Researcher: The target is glucokinase from Alphaproteobacteria.

Target sequence: MSFSKNTKSFAYPVLVADIGGTNARFALVDDAEAPTRMCGKTATADHPDISSAIREVVLPETDPKPRTAIIAVAGPVTGDRIPLTNAAWVIEPLKMIADLGLDEVIVLNDFEAQALALPGYSGSDIEQVGSGTIREESAKFVLGPGTGLGAAAMIYAAQTWVPVPGEGGHVELGPVTPEDVAIWPHIELVGGRLGAEQILSGTGLPRLARGVAAYMGADRDFTTAASITTAAEENDPVAVKTLEVFARALGRVAGDFALAVLARGGVYLTGGVTSRITRFLTDGGFRAAFEAKAPHEALMAKIPTFIVRHPDPALEGLASFARAPEAFAVDMQGRQWTAGTASGAS

Starting minibinder: KRKRTREELVEEVRRRLEELNEAGEAGGNDAEEDAIEDLADAIQDAIDELDDPEEIEQAAREIREIFGKSSLRDYGEYIIKWALERKQ

Here is the predicted structure of the unmutated complex.
């Protein structure tokens, strides 16, 4: 079994990277006690591959050079070649080992990385919405409306934190309130269903707004998430209703995941959409929908919900793992490459 | 690297906010995500690169004024608070 729980410390410094489609962000962890040291952000289009970006952005900032790289990517990690959407890069861990003289490369999903940050959040990293208190050493859940809807659990078992990646953003999302029941028939199905991501995301907001506009009999068409949040600032009735429905639906899905894993450690909201809709997350509708889980309303009232304010959740999760790999049980099978398996390079 | 003045750092925040607004009007969700990251970076830089506590406090005040009453005011405030906490 190749779980990280049995791993001793890494050789420091450890390189951590959050690789998106258009940008890559890099940081170093200098030892088990060190705060995350940001090295910078670069456009993926500015470099032919990740090894070139690391040489330019990271290696001038450190001596000795890192021997371990831990990388978060959007999407599944399947096989020895991990292509990125809308970028020239294909992540090839064995090639990175050869190019950069690394001892090992670990590649994780980006929401798995965000889950790794959850036990360490404190102070201004998070903003609580509603009531409840963190129960120590208890399950946590991260849910992030951004371009899509990311989701992951963090389970505490056998004195160890176990991140549970998944595709929870693709669960079905149905109506609950009488208003929802009136709105939902107007929302376009995708592939014969209505998944949570198809509403609860930047891509989903215009789809929801079209359904709301049709329900209201309004001639209003929003093509971007930002146009909706901007119009809501000006009290556009379709935009305001759309964000109210979005927020209570997000509360409903967050509550379902809290029930499913018994997230007494809290539910944590990330993603770029949450940054722009704070007022709608904090006006009561989100929290009311989260708690409305009869017959378990009393349980839900004790579970805290948070907006994550940390600007680099995935990098912080990777850094937390790098500082104390023994505190976590990350499934390394098929996601760890070592120099012993590299084909001859340096 | 040349140290940026408070005025330069605050102006970068203003520029990134303008770029975010433009990305929202014309671009897709990926462009908006990138612009949000750039805005957060600019706020962090304005706190991290200054050493004088009075300059830091003035930068924070000016950044709050840039956001005004927009939907991003709470976001901006939380990034400022986060950066201040980490600096100490």
């Amino acid at each position: 079994m190749s779980f990280s729980k049995n791993t001793k410390s890494f050789a420091y410094p450890v390189l951590v990277a959050d690789i998106g489609g258009t940008n890559a962000r890099f940081a170093l962890v200098d030892d088990a006690e060190a705060p995350t040291r940001m090295c910078g952000k670069t456009a993926t289009a500015d470099h032919p591959d990740i090894s070139s970006a690391i040489r330019e952005v990271v290696l001038p900032e450190t001596d000795p050079k890192p021997r371990t790289a831990i990388i978060a990517v959007a999407g599944p990690v399947t096989g020895d070649r991990i292509p990125l959407t809308n970028a020239a890069w294909v992540i090839e861990p064995l090639k990175m080992i050869a190019d950069l003289g690394l001892d090992e490369v670990i590649v994780l999903n980006d929401f798995e990385a965000q889950a790794l940050a959850l036990p360490g959040y404190s102070g201004s990293d998070i903003e609580q919405v509603g009531s409840g208190t963190i129960r120590e050493e208890s399950a946590k859940f991260v849910l992030g409306p951004g371009t899509g809807l990311g989701a992951a659990a963090m389970i505490y078992a056998a004195q160890t934190w176990v991140p549970v990646p998944g595709e929870g953003g693709h669960v079905e999302l149905g109506p609950v309130t009488p208003e929802d029941v009136a709105i939902w028939p107007h929302i376009e199905l995708v592939g014969g269903r209505l998944g949570a991501e198809q509403i609860l995301s930047g891509t989903g907001l215009p789809r929801l707004a079209r359904g709301v506009a049709a329900y209201m009999g309004a001639d209003r068409d929003f093509t971007t998430a930002a146009s909706i949040t901007t119009a809501a600032e000006e009290n556009d009735p379709v935009a305001v209703k759309t964000l109210e429905v979005f927020a209570r639906a997000l509360g409903r899905v967050a509550g379902d995941f809290a029930l499913a894993v018994l997230a007494r450690g809290g539910v944590y909201l990330t993603g770029g959409v949450t940054s722009r809709i704070t007022r709608f997350l904090t006006d009561g509708g989100f929290r009311a929908a989260f708690e409305a889980k009869a017959p378990h309303e009393a349980l839900m009232a004790k579970i805290p919900t948070f907006i994550v304010r940390h600007p680099d959740p995935a990098l912080e999760g990777l850094a937390s793992f790098a500082r104390a790999p023994e505190a976590f049980a990350v499934d390394m099978q098929g996601r760890q490459w070592t120099a012993g398996t590299a084909s001859g390079a340096s | 690297k040349r140290k940026r003045t408070r005025e330069e750092l605050v102006e970068e925040v203003r520029r990134r906010l303008e770029e975010l607004n433009e990305a929202g009007e014309a671009g897709g969700n990926d462009a908006e995500e990138d612009a949000i990251e750039d805005l957060a970076d600019a706020i962090q830089d304005a706190i991290d690169e200054l050493d004088d506590p009075e300059e830091i406090e003035q930068a924070a005040r000016e950044i709050r004024e840039i956001f005004g009453k927009s939907s991003l005011r709470d976001y901006g405030e939380y990034i400022i608070k986060w950066a201040l906490e980490r600096k100490q």

Modeller: Every structure and binding outcome here comes from prediction, not measurement.

Researcher: For the variant with binder edits E32->A, Y75->S and Y78->F, which way does binding move?

Modeller: Sharply downward in the prediction. Originally, binder Y75 rests against target S275, Y78 hydrogen-bonds to target E127 and lies against target R309, and E32 only grazes the target. The variant cannot be placed reliably, and no single edit can be blamed. The start remains the working design.

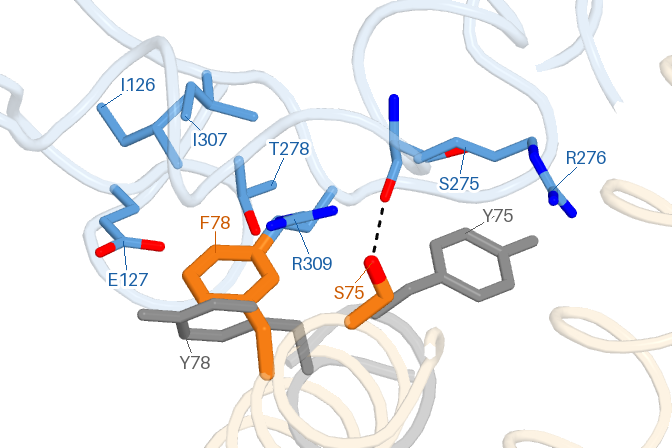
Y78->F and Y75->S near target E127, S275 and R309, with old side chains gray, new ones orange and target residues blue. The close-ups each come from a single predicted structure, whose polar contacts are dashed; the text goes by what most predictions agree on, which may be fewer bonds.

Researcher: With E37->R, would the binder hold the target more firmly?

Modeller: Yes, a firmer hold is predicted. In the binder's second helix, E37 forms a salt bridge with target K41. Arginine instead reaches target D18 and D312, and pairing with these acids probably outweighs the nearby positive charge of target R25. The working design takes this edit.

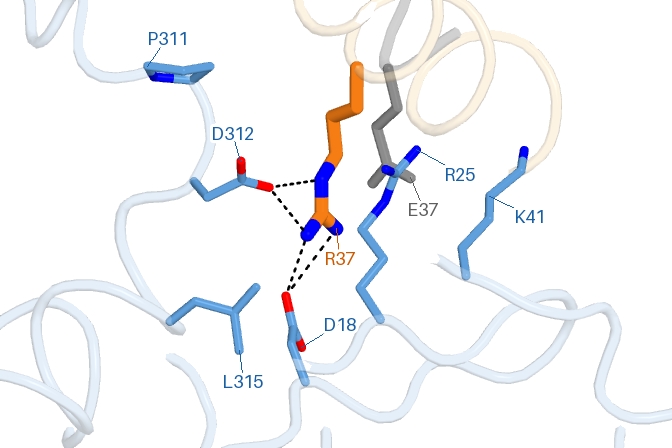
E37->R among target D18, R25, K41 and D312.

Researcher: Is K69->I worth making?

Modeller: Probably not; binding is predicted to fall steeply. This binder loop lysine only brushes target E233, and isoleucine makes no lasting contact. Lost charge attraction may matter, but so faint a contact hardly explains the drop.

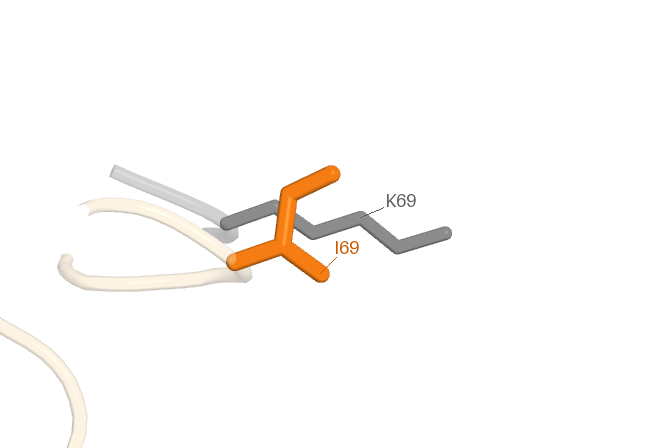
K69->I, with no target residue close enough to draw.

Researcher: Does L20->W shift binding either way?

Modeller: No real shift is predicted, so leucine stays. In the first helix, binder L20 skims target R276. Tryptophan lies against that arginine, but binder L72 loses its contact there and other packing goes too, perhaps cancelling the gain.

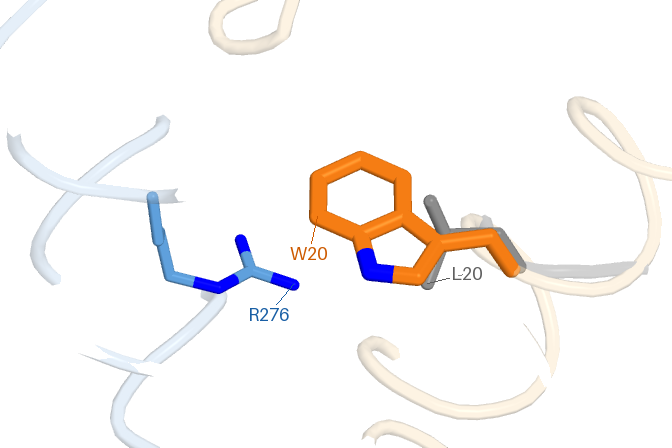
L20->W beside target R276.

Researcher: Would I36->S give a firmer hold?

Modeller: No, the modelled hold is weaker. Binder I36, in the second helix, sits against target G272 and S275. Serine keeps no stable contact, probably because it is too small to cover that patch.

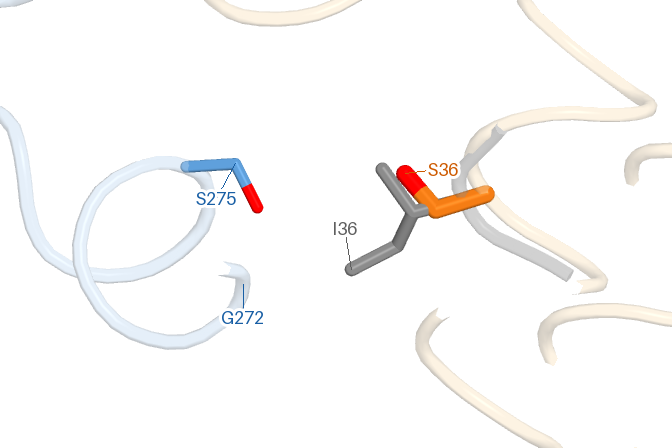
I36->S beside target G272 and S275.

Researcher: What about I79->Q, is that worthwhile?

Modeller: Probably, yes. A gain in binding is predicted. In the fourth helix, binder I79 scarcely reaches target R309, whereas glutamine hydrogen-bonds to that residue's backbone. Its amide seems to supply a polar partner that isoleucine cannot. The edit joins the working design.

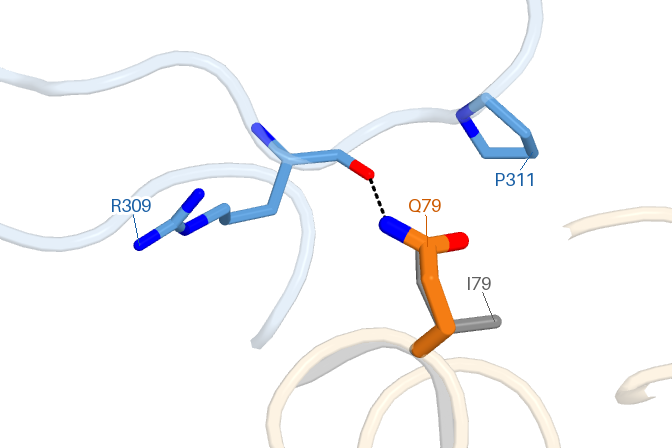
I79->Q near target R309 and P311.

Researcher: Which direction does binding take with W82->P?

Modeller: Predicted binding deteriorates greatly. Binder W82 lies against target S124, H310 and P311 and hydrogen-bonds to target D125. With proline, no dependable bound arrangement emerges. Proline lacks the backbone hydrogen a helix relies on, so it may distort the fourth helix.

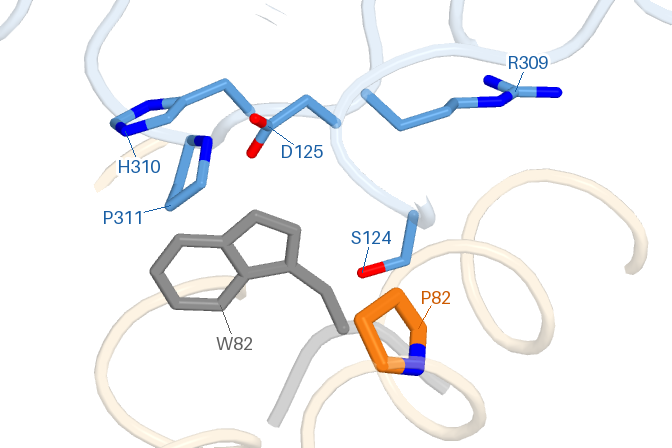
W82->P laid onto the earlier design's pose, near target S124, D125, H310 and P311.

Researcher: Would the binder grip more tightly with D30->Q?

Modeller: No, the expected grip is about as before, and aspartate stays. Binder D30, in the second helix, hydrogen-bonds to target N86 and T147, which glutamine only grazes. Gains elsewhere, including a hydrogen bond from binder N21 to target R276, may compensate.

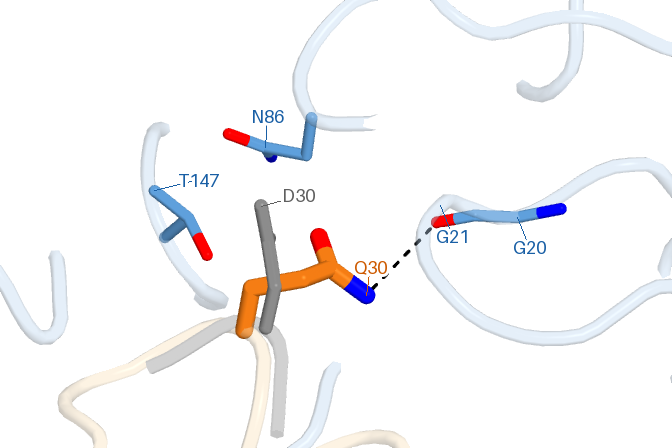
D30->Q near target G21, N86 and T147.

Researcher: Is it worth combining D34->L, L72->A and Y75->F?

Modeller: Probably not; a large loss of binding is predicted. Binder L34 still touches target N23 but lacks aspartate's hydrogen bond to it. In the binder loop, alanine gives up most of L72's packing against target S275 and R276. Binder F75 meets target S275 as tyrosine does. The edits' separate costs are unknown.

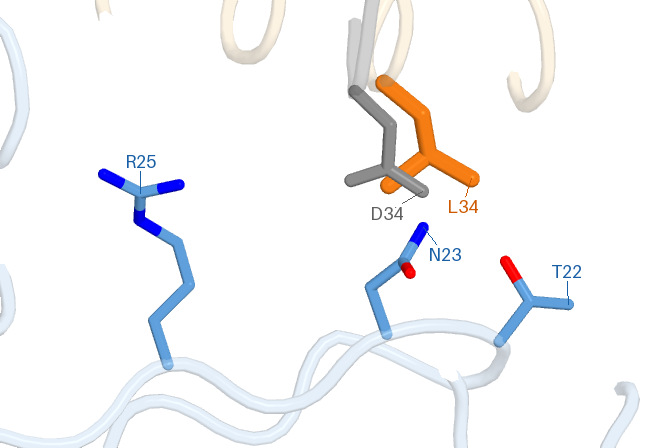
D34->L near target T22, N23 and R25.

Researcher: Where does binding go with E33->S, D34->T and R37->A?

Modeller: Far downward, by prediction. Binder S33 loses glutamate's hydrogen bond to the backbone of target G272, and A37 loses arginine's salt bridge to target D18. Binder T34 preserves the hydrogen bond to target N23. That suggests the two shortened side chains are costly, though neither is tested alone.

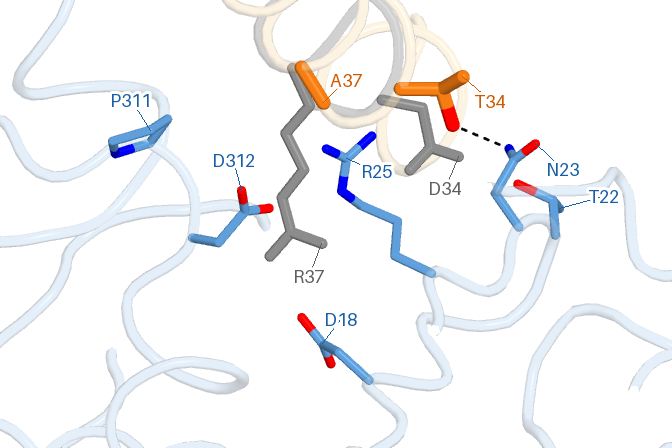
D34->T and R37->A near target D18, N23, R25 and D312.

Researcher: Would L72->E make the hold firmer?

Modeller: No, much less firm in the model. Binder L72 nestles against target S275 and R276, while glutamate forms a salt bridge with that arginine. The charges match, but this spot apparently values leucine's nonpolar packing more, and drawing a charge out of water has a cost.

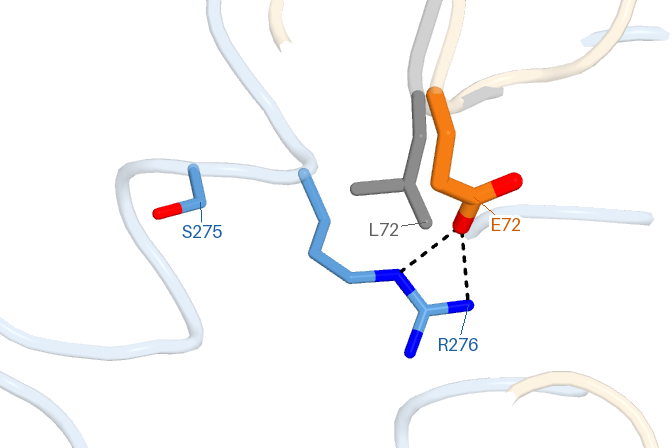
L72->E beside target S275 and R276.

Researcher: Is there anything to gain from D34->H?

Modeller: Not for binding; little change is expected, so aspartate stays. Histidine keeps both the hydrogen bond and the packing with target N23, which suggests that this binder position does not need a negative charge.

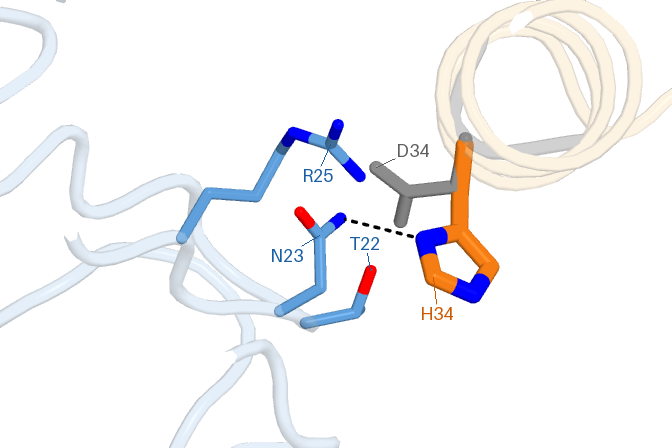
D34->H near target T22, N23 and R25.

Researcher: Does G27->T move binding up or down?

Modeller: Down: computed binding weakens. Binder G27, in the first helix, lightly touches target T224, and threonine finds no consistent contact. The contacts leave the loss unexplained, though a branched side chain may suit this backbone less well than glycine.

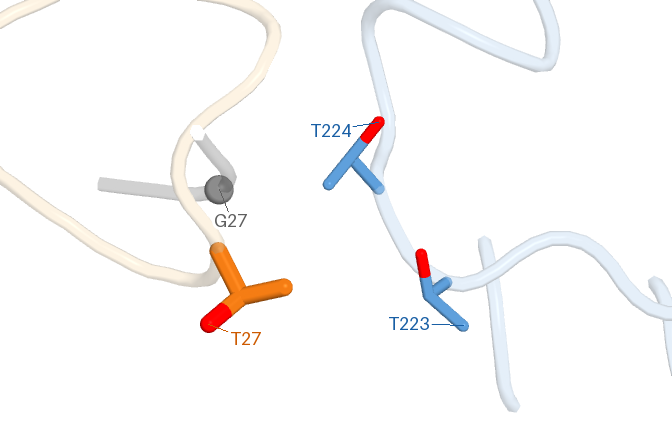
G27->T near target T223 and T224.

Researcher: With E85->Y, would the binder hold on more strongly?

Modeller: No, it is predicted to hold far more weakly. Binder E85, in the fourth helix, hydrogen-bonds to the side chain and backbone of target S124. Tyrosine merely leans against that serine, and the salt bridge from binder R86 to target D125 also disappears. Bulk seems a poor substitute for these polar links.

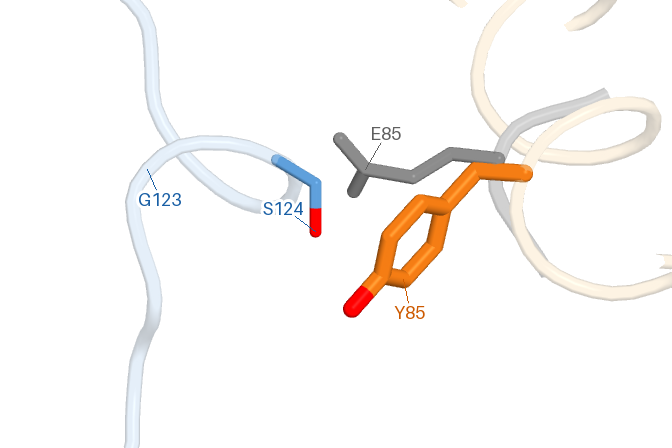
E85->Y beside target G123 and S124.

Researcher: Are L20->V, N21->D and D30->E worth making together?

Modeller: Probably, yes; stronger binding is predicted. Binder L20 and N21 have no persistent target contact in the working design. After the edits, V20 brushes target R276 and D21 forms a salt bridge with it. Binder E30 trades aspartate's hydrogen bonds with target N86 and T147 for bonds to the backbone of target G21 and T22. The added charge pair or glutamate's longer reach could help, but the credit cannot be divided. All three enter the working design.

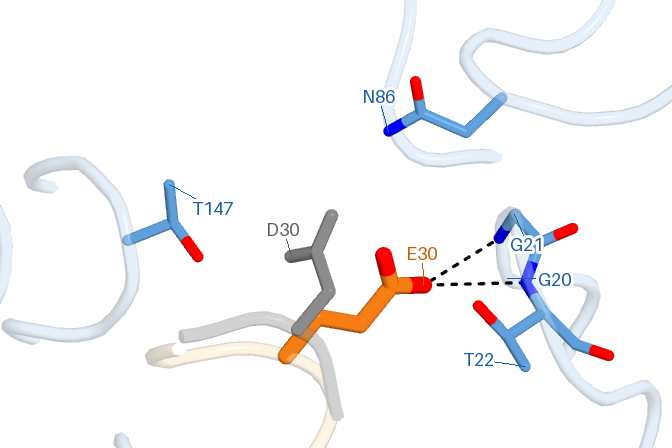
D30->E among target G21, T22, N86 and T147.

Researcher: In which direction does W82->S change binding?

Modeller: Neither; predicted binding is about the same, and tryptophan stays. Binder W82 contacts target S124, D125, H310 and P311, whereas serine only skims S124. A new salt bridge from binder D34 to target R25, and packing of binder A40 against target P311, may compensate. Although the working design has changed in between, this suggests that proline's penalty comes from disturbing the helix more than from removing the ring.

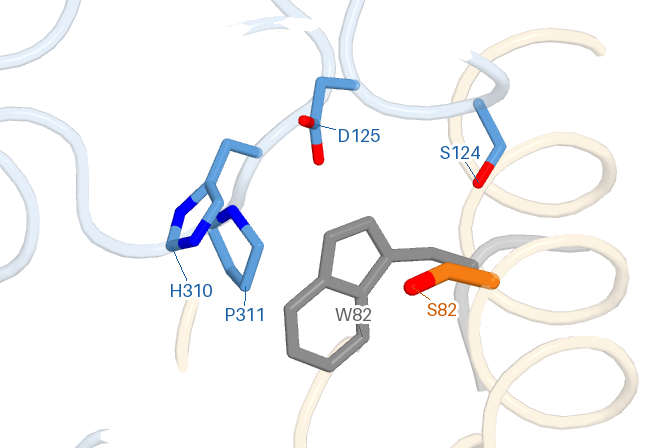
W82->S near target S124, D125, H310 and P311.

Researcher: Which design comes out best overall?

Modeller: The one carrying L20->V, N21->D, D30->E, E37->R and I79->Q. It is predicted to bind far better than the start, with a confidently modelled interface.

Its sequence: KRKRTREELVEEVRRRLEEVDEAGEAGGNEAEEDAIRDLADAIQDAIDELDDPEEIEQAAREIREIFGKSSLRDYGEYQIKWALERKQ

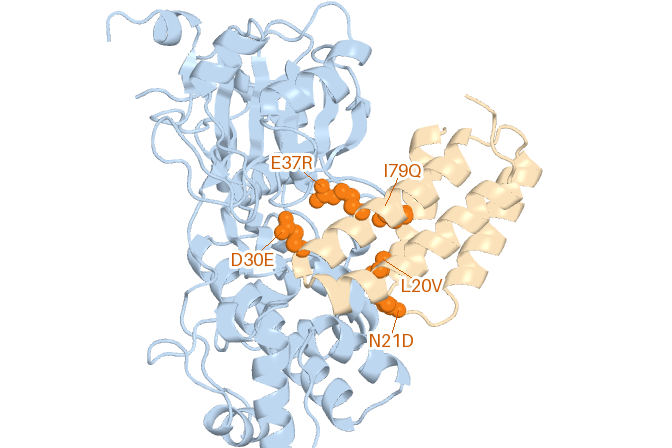
The whole final complex, with the target pale blue, the binder pale orange and side chains that differ from the start as orange spheres.

Researcher: What does this target want from a binder?

Modeller: In the binder's second helix, the predictions favor arginine at 37, facing target D18 and D312, and nonpolar bulk at 36. Leucine at binder loop position 72 suits target S275 and R276. In the fourth helix, they favor hydrogen-bonding side chains: glutamine at 79 for the backbone of target R309, and glutamate at 85 for target S124. Acids at binder 21 and 30 are supported only as a set with V20.

Binder position 34 accepts histidine, which keeps the hydrogen bond to target N23, and 82 tolerates serine despite tryptophan's extensive contacts. The predictions argue against proline at binder 82, glutamate at 72, serine at 36 and tyrosine at 85. They also favor keeping binder K69 and G27, even though both make little contact with the target.